Fitting a minibinder to a fungal glutaredoxin

The surface covered by this binder lay around the cysteine-proline-tyrosine-cysteine motif of a fungal glutaredoxin domain-containing protein. There a loop runs into a helix, presenting the rings of a proline, a tyrosine and nearby histidines, with an arginine just beyond them. The binder was a helical miniprotein of 63 residues.

Target sequence: MGSSLSTLTPQETTELRNLIDKQIQTNKIMIYSKTHCPYCHRAKSELDKLKLNYSVIELDRDDHGSSIQALLAEKTGQKTVPNIFINRAHVGGCDDLLEKIRTGEVYKLLSAS

Starting binder sequence: DEEFDEYLMRREFREYARPARRNAEGRALLRRMERARGREFYRLMFELMDLMYEVSPEFLRQR

Folding the sequences together gives this model.
Amino acid sequence: MGSSLSTLTPQETTELRNLIDKQIQTNKIMIYSKTHCPYCHRAKSELDKLKLNYSVIELDRDDHGSSIQALLAEKTGQKTVPNIFINRAHVGGCDDLLEKIRTGEVYKLLSAS
Amino acid sequence: DEEFDEYLMRREFREYARPARRNAEGRALLRRMERARGREFYRLMFELMDLMYEVSPEFLRQR
């Protein structure tokens, strides 16, 4: 029984980086999440209350979840979930989202072109 | 499934909940949360998050 740890080639890494960029660019609200994360659950609940549509990638259920999380850290400096983007802008985590909701800035982000 | 997801959620939340132990209201909510299940557990978890934000906003910047 050998180790069968999945290791991405440089090409696969580039393709994954491009996929992440596309996800962020084509989804008005994009959340990188894990299913058991308390603050991920809170972020989703707050957006649900506002009836805002969002897209989610659950990293713990994605075959490349740990690689995606590492690439997000490379891109943004943030290692943690939730990792939230609105209209391509990096919002940050749950506390960052809640602050923007409290101040109304979330709607300014949603209306940006 | 739901019970296992809740178990993992509870375990994960304990790591973030330490600031609530410095406050009598926080300690009471934590005791209630340990007994709570299902919808009540999640409701109390959010209540504790709100309490921790009120008493230590800087702590929560990293969440």

In the starting model, the binder's first helix laid L8, M9, E12, F13 and Y16 across the target's stretch from H36 to H41. Its third helix brought Y42, M45, F46, M49 and D50 against the overlapping stretch from P38 to S45, and its tail reached the target's Y39 and C94. Every structure here was computed, and every effect on binding reflects a calculated rating of the interface rather than an experiment. Each round made replacements in the parent sequence, meaning the best design up to that point.

Round 1 made the replacement R63W at the tip of the binder's tail, and the modelled interaction got weaker. The arginine had rested against the target's Y39 and shared a backbone hydrogen bond with C94. Tryptophan lay along target residues H36 to Y39, with its backbone bonded to K34 and Q69. The whole binder shifted, gaining some contacts but losing those of its L8, E12 and M49 with the target's H36, P38 and R42, respectively. The big ring may have found its place at the helices' expense.

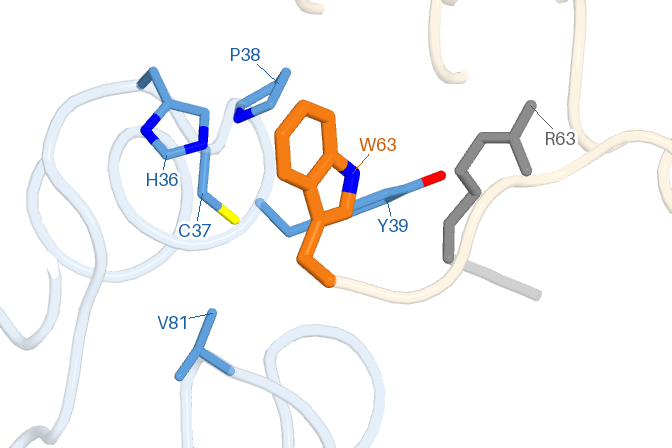
R63W near target H36, C37, P38 and Y39, with the old binder laid onto the new pose, the old side chain in gray, the new one in orange and target residues in blue. In every panel, a dashed line is a polar contact in that particular model; some don't hold up in repeat predictions, and the text doesn't count them.

Round 2 paired M49A in the third helix with R61K in the tail, and scored far below the parent sequence. The binder's M49 had touched the target's P38, Y39 and R42, whereas its R61 only grazed D95. The variant could not be placed reliably on the target. Shrinking a central methionine to a methyl group seems the likelier cause, although the replacements were not tested separately.

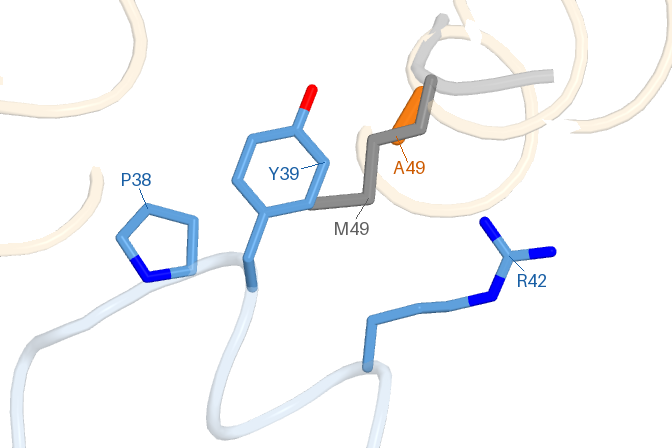
M49A beside target P38, Y39 and R42, with the variant laid onto the earlier pose.

With M9F in round 3, the modelled interaction became much weaker. This first-helix methionine had nestled among the target's H36, C37, P38 and H41, and no dependable arrangement emerged with phenylalanine. Both side chains are hydrophobic, so the trouble was probably shape: a flexible chain can bend into spaces that a rigid ring cannot.

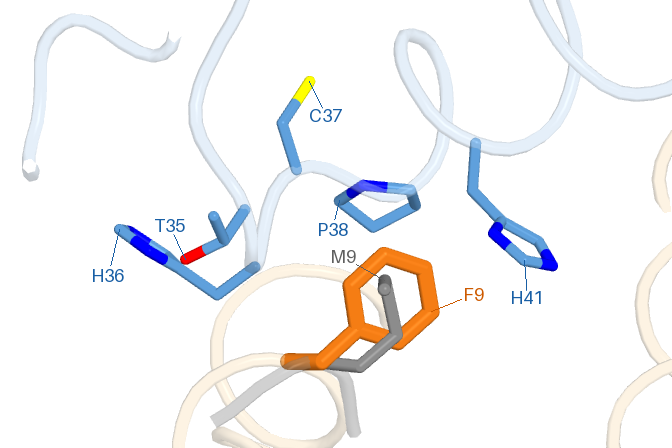
M9F among target H36, C37, P38 and H41, with the variant superimposed on the earlier pose.

Round 4 combined L8R in the first helix with F46I in the third, and scored below the parent sequence. The new arginine kept leucine's contact with the target's H36, adding a hydrogen bond to it and a salt bridge to target D60, but it also approached the like charge of target R61. Isoleucine still touched the target's H41 and R42 but no longer reached S45. Charge repulsion, the shorter side chain or the accompanying changes in neighboring contacts could each have contributed.

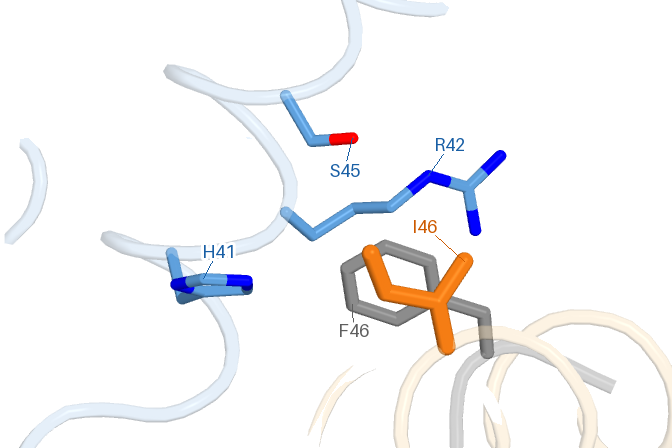
F46I next to target H41, R42 and S45.

Round 5 tried F46Y, and the modelled interaction got stronger. Phenylalanine had simply leaned against the target's H41, R42 and S45. Tyrosine stayed against R42 and S45 while making a hydrogen bond to H41 and, through its backbone, another to R42. A ring with a polar tip appeared to suit this polar face of the target helix, and F46Y joined the parent sequence.

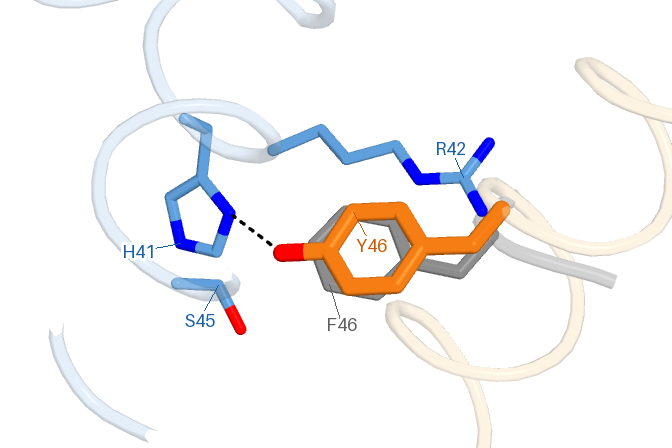
F46Y alongside target H41, R42 and S45.

Y46R, in round 6, scored far below the new parent sequence. Tyrosine had supplied both hydrogen bonding and a flat surface for the target helix, and with arginine the binder's placement became uncertain. Arginine can also donate hydrogen bonds, but it lacks the ring and would presumably have brought positive charge close to the target's R42.

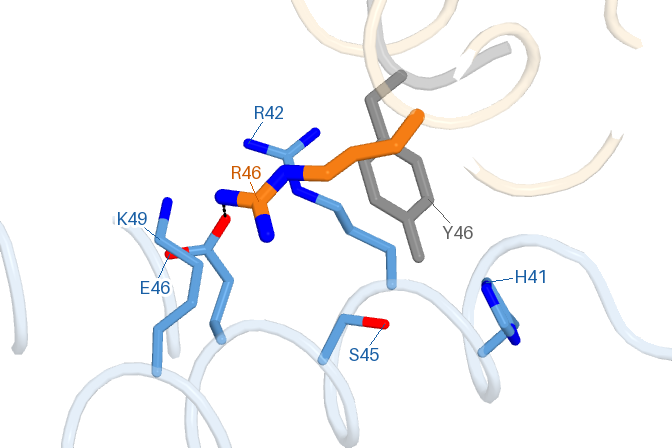
Y46R with target H41, R42, S45, E46 and K49.

In round 7, L60D in the tail left the modelled interaction much weaker. Leucine had lain against the target's Y39, while aspartate found no lasting partner, and the binder's E12 also lost touch with target P38. A short, charged side chain that prefers water was probably a poor cover for the tyrosine ring.

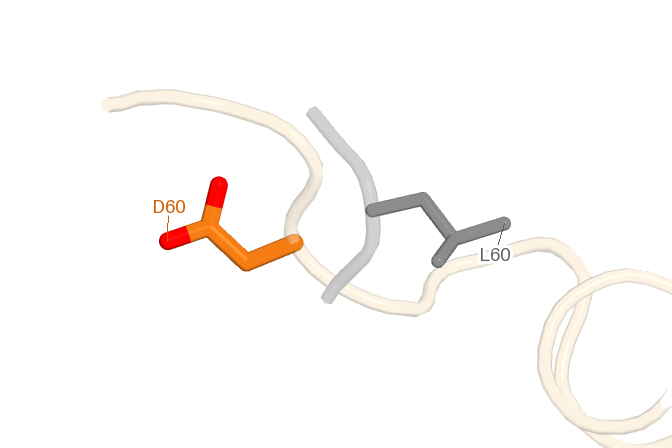
L60D, with the old binder laid onto the new pose and no target residue near enough to be drawn.

Round 8 introduced D50Y in the third helix and scored far below the parent sequence. The aspartate had formed a salt bridge with the target's R42, which a neutral tyrosine could not reproduce. The variant gave no trustworthy complex, suggesting that the charge pair helped position the helix, that the ring was too bulky, or both.

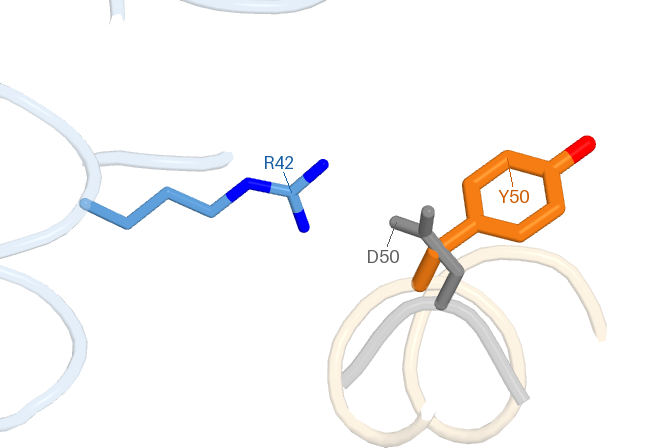
D50Y opposite target R42, with the variant laid onto the earlier pose.

The modelled interaction also got much weaker with R63E in round 9. In this parent sequence, the terminal arginine only brushed the target's Y39, T80 and V81, and glutamate made no persistent contact. Such a small loss does not explain so large a drop. One possibility is that extra negative charge was unwelcome in a tail near the target's acidic D95 and D96.

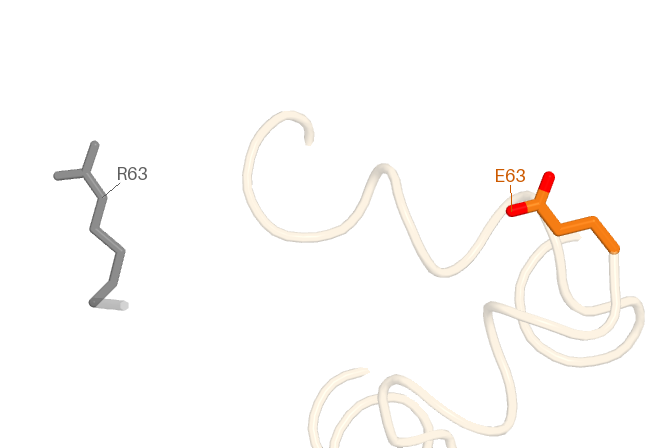
R63E, with the old binder superimposed on the new pose and no target residue within drawing distance.

Round 10 put E12F into the first helix, and the variant scored far below the parent sequence. Glutamate had sat against the target's H36 and P38, but with phenylalanine the model could not settle on a binding position. Although aromatic rings often pair well with proline, this spot may have required a slimmer or more polar side chain.

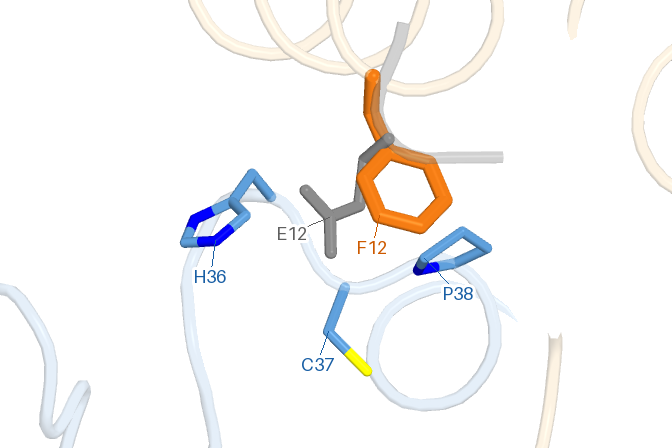
E12F near target H36, C37 and P38.

L60M followed in round 11, and the modelled interaction grew stronger. Methionine touched the target's Y39 just as leucine had, and the visible gains came elsewhere. The binder's Y53 met target L98, while its Q62 settled against target Q78 and made a backbone hydrogen bond to T80. Unlike aspartate, methionine preserved the hydrophobic contact, and its flexibility may have let the tail sit more comfortably. The parent sequence now carried F46Y and L60M.

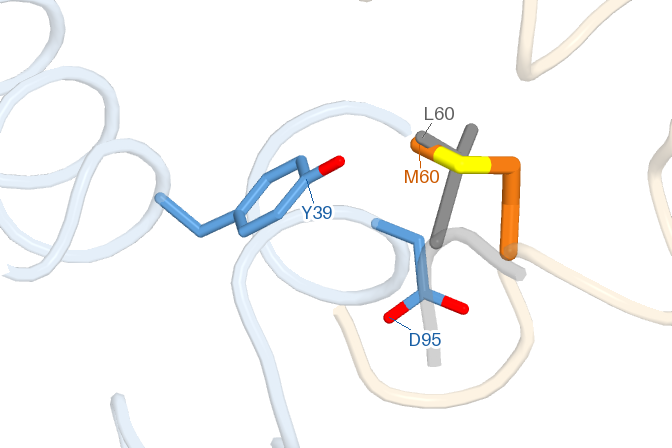
L60M beside target Y39 and D95.

Round 12 tested M9Q, which scored far below that parent sequence. Methionine had still occupied its niche among the target's H36, C37, P38 and H41, and the glutamine variant had no reliable placement. Glutamine is similar in length but polar. Together with the phenylalanine result, this suggested that the niche called for both flexibility and hydrophobic character.

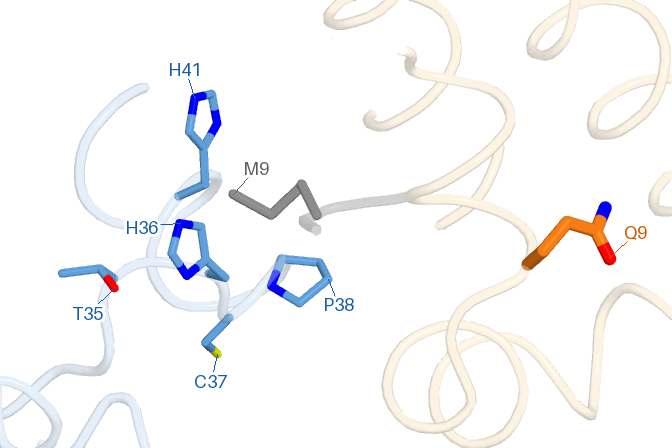
M9Q among target H36, C37, P38 and H41, with the variant laid onto the earlier pose.

Y42R and M45F came together in round 13, making the modelled interaction much weaker. From the third helix, Y42 had contacted the target's H41 and M45 its P38. The new complex was too uncertain to interpret. Either the added charge or the stiffer ring might have disturbed the fit, and their effects could not be separated.

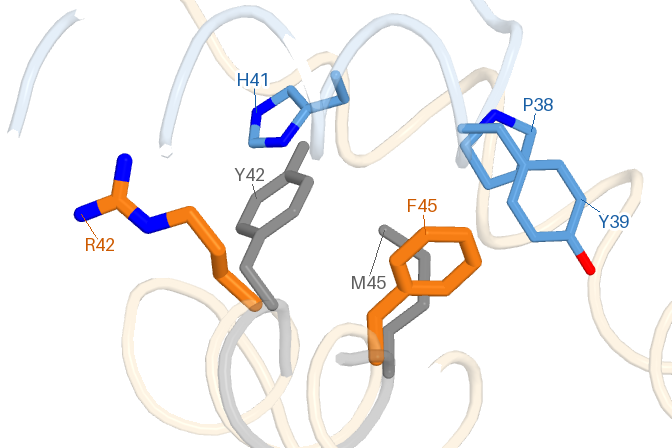
Y42R and M45F near target P38, Y39 and H41, with the variant superimposed on the earlier pose.

In round 14, Y46Q scored far below the parent sequence. Glutamine kept a contact with the target's R42 but lost tyrosine's hydrogen bond to H41 and its contact with S45. As with arginine, a polar group alone was apparently not enough. The ring probably provided contact surface while holding the hydroxyl within reach of the histidine.

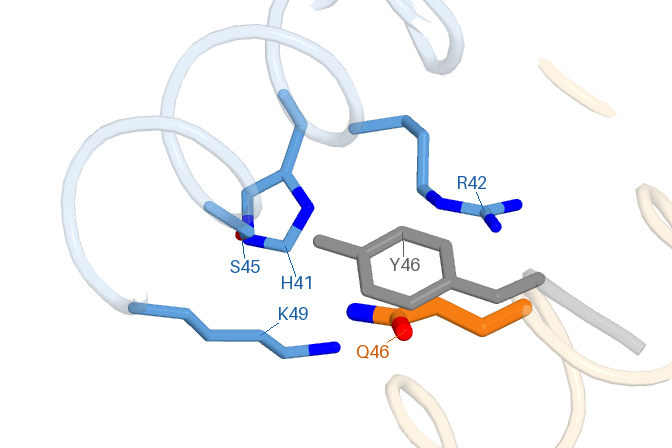
Y46Q with target H41, R42, S45 and K49.

Round 15 made the replacement R63M, and the modelled interaction became far weaker. By now the arginine lay against the target's Y39, with its backbone bonded to those of C94 and D95. Methionine retained only the Y39 contact, and the binder's neighboring Q62 lost its hold on target Q78, T80 and D95. Methionine has the same backbone atoms, so the arginine side chain may have helped position the tail, perhaps through attraction to the acidic patch.

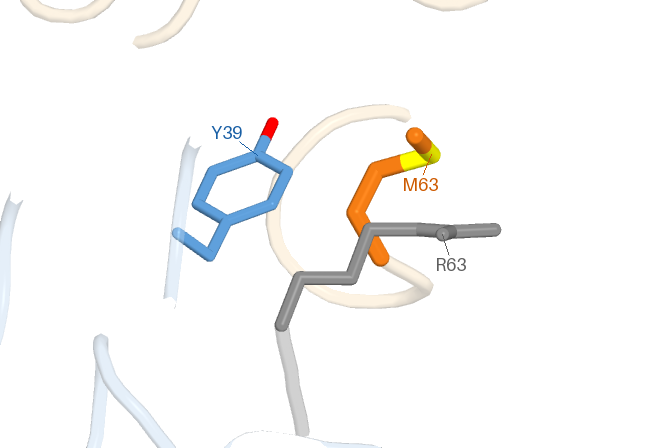
R63M next to target Y39.

Round 16 combined R22E in the first helix with Q62Y in the tail, and scored above the parent sequence. Binder position 22 had no lasting contact with the target before or after. At position 62, tyrosine kept the contact with target Q78 and the backbone hydrogen bonds to T80 and D95, and it also reached G92. Glycine leaves backbone exposed for a ring to lie on, which makes this a plausible source of the gain, though a longer-range charge effect from R22E could not be excluded. Both replacements were kept.

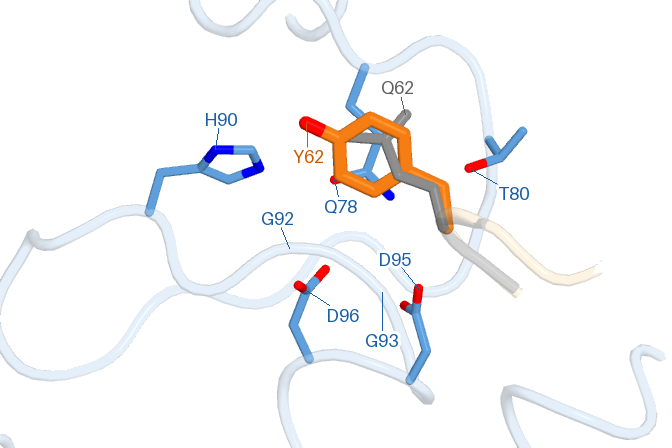
Q62Y among target Q78, T80, G92 and D95.

That variant was the best design overall. It carried R22E, F46Y, L60M and Q62Y, scored far above the starting binder, and had a confidently predicted interface.

Final binder sequence: DEEFDEYLMRREFREYARPARENAEGRALLRRMERARGREFYRLMYELMDLMYEVSPEFMRYR

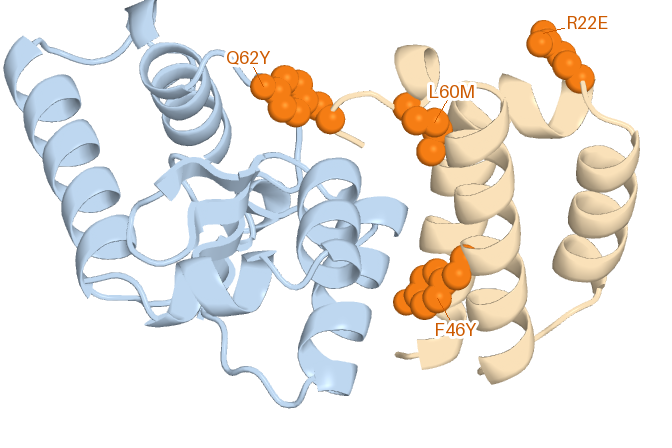
The whole final complex, with the target in pale blue, the binder in pale orange and the side chains changed by R22E, F46Y, L60M and Q62Y as orange spheres.

The predictions favored a binder that surrounded the target's P38 with largely hydrophobic side chains, here M9, F13, M45 and M49, with E12 alongside. Methionine was preferred at binder position 9, while the evidence for keeping it at 45 and 49 came only from paired replacements. Along the target helix, they favored a tyrosine at binder position 46 to hydrogen bond with H41, and an aspartate at 50 to pair with R42.

In the tail, the predictions favored a flexible hydrophobic residue at 60 against the target's Y39, an arginine at 63, and possibly a tyrosine at 62 over target G92. In that arrangement the tail's backbone bonded to the target's T80, C94 and D95, while the binder's R61 formed salt bridges with D95 and D96. The changes to avoid were aromatic rings at binder positions 9, 12, 50 and 63, a polar side chain at 9, loss of the ring at 46, and negative charge at 60 or 63.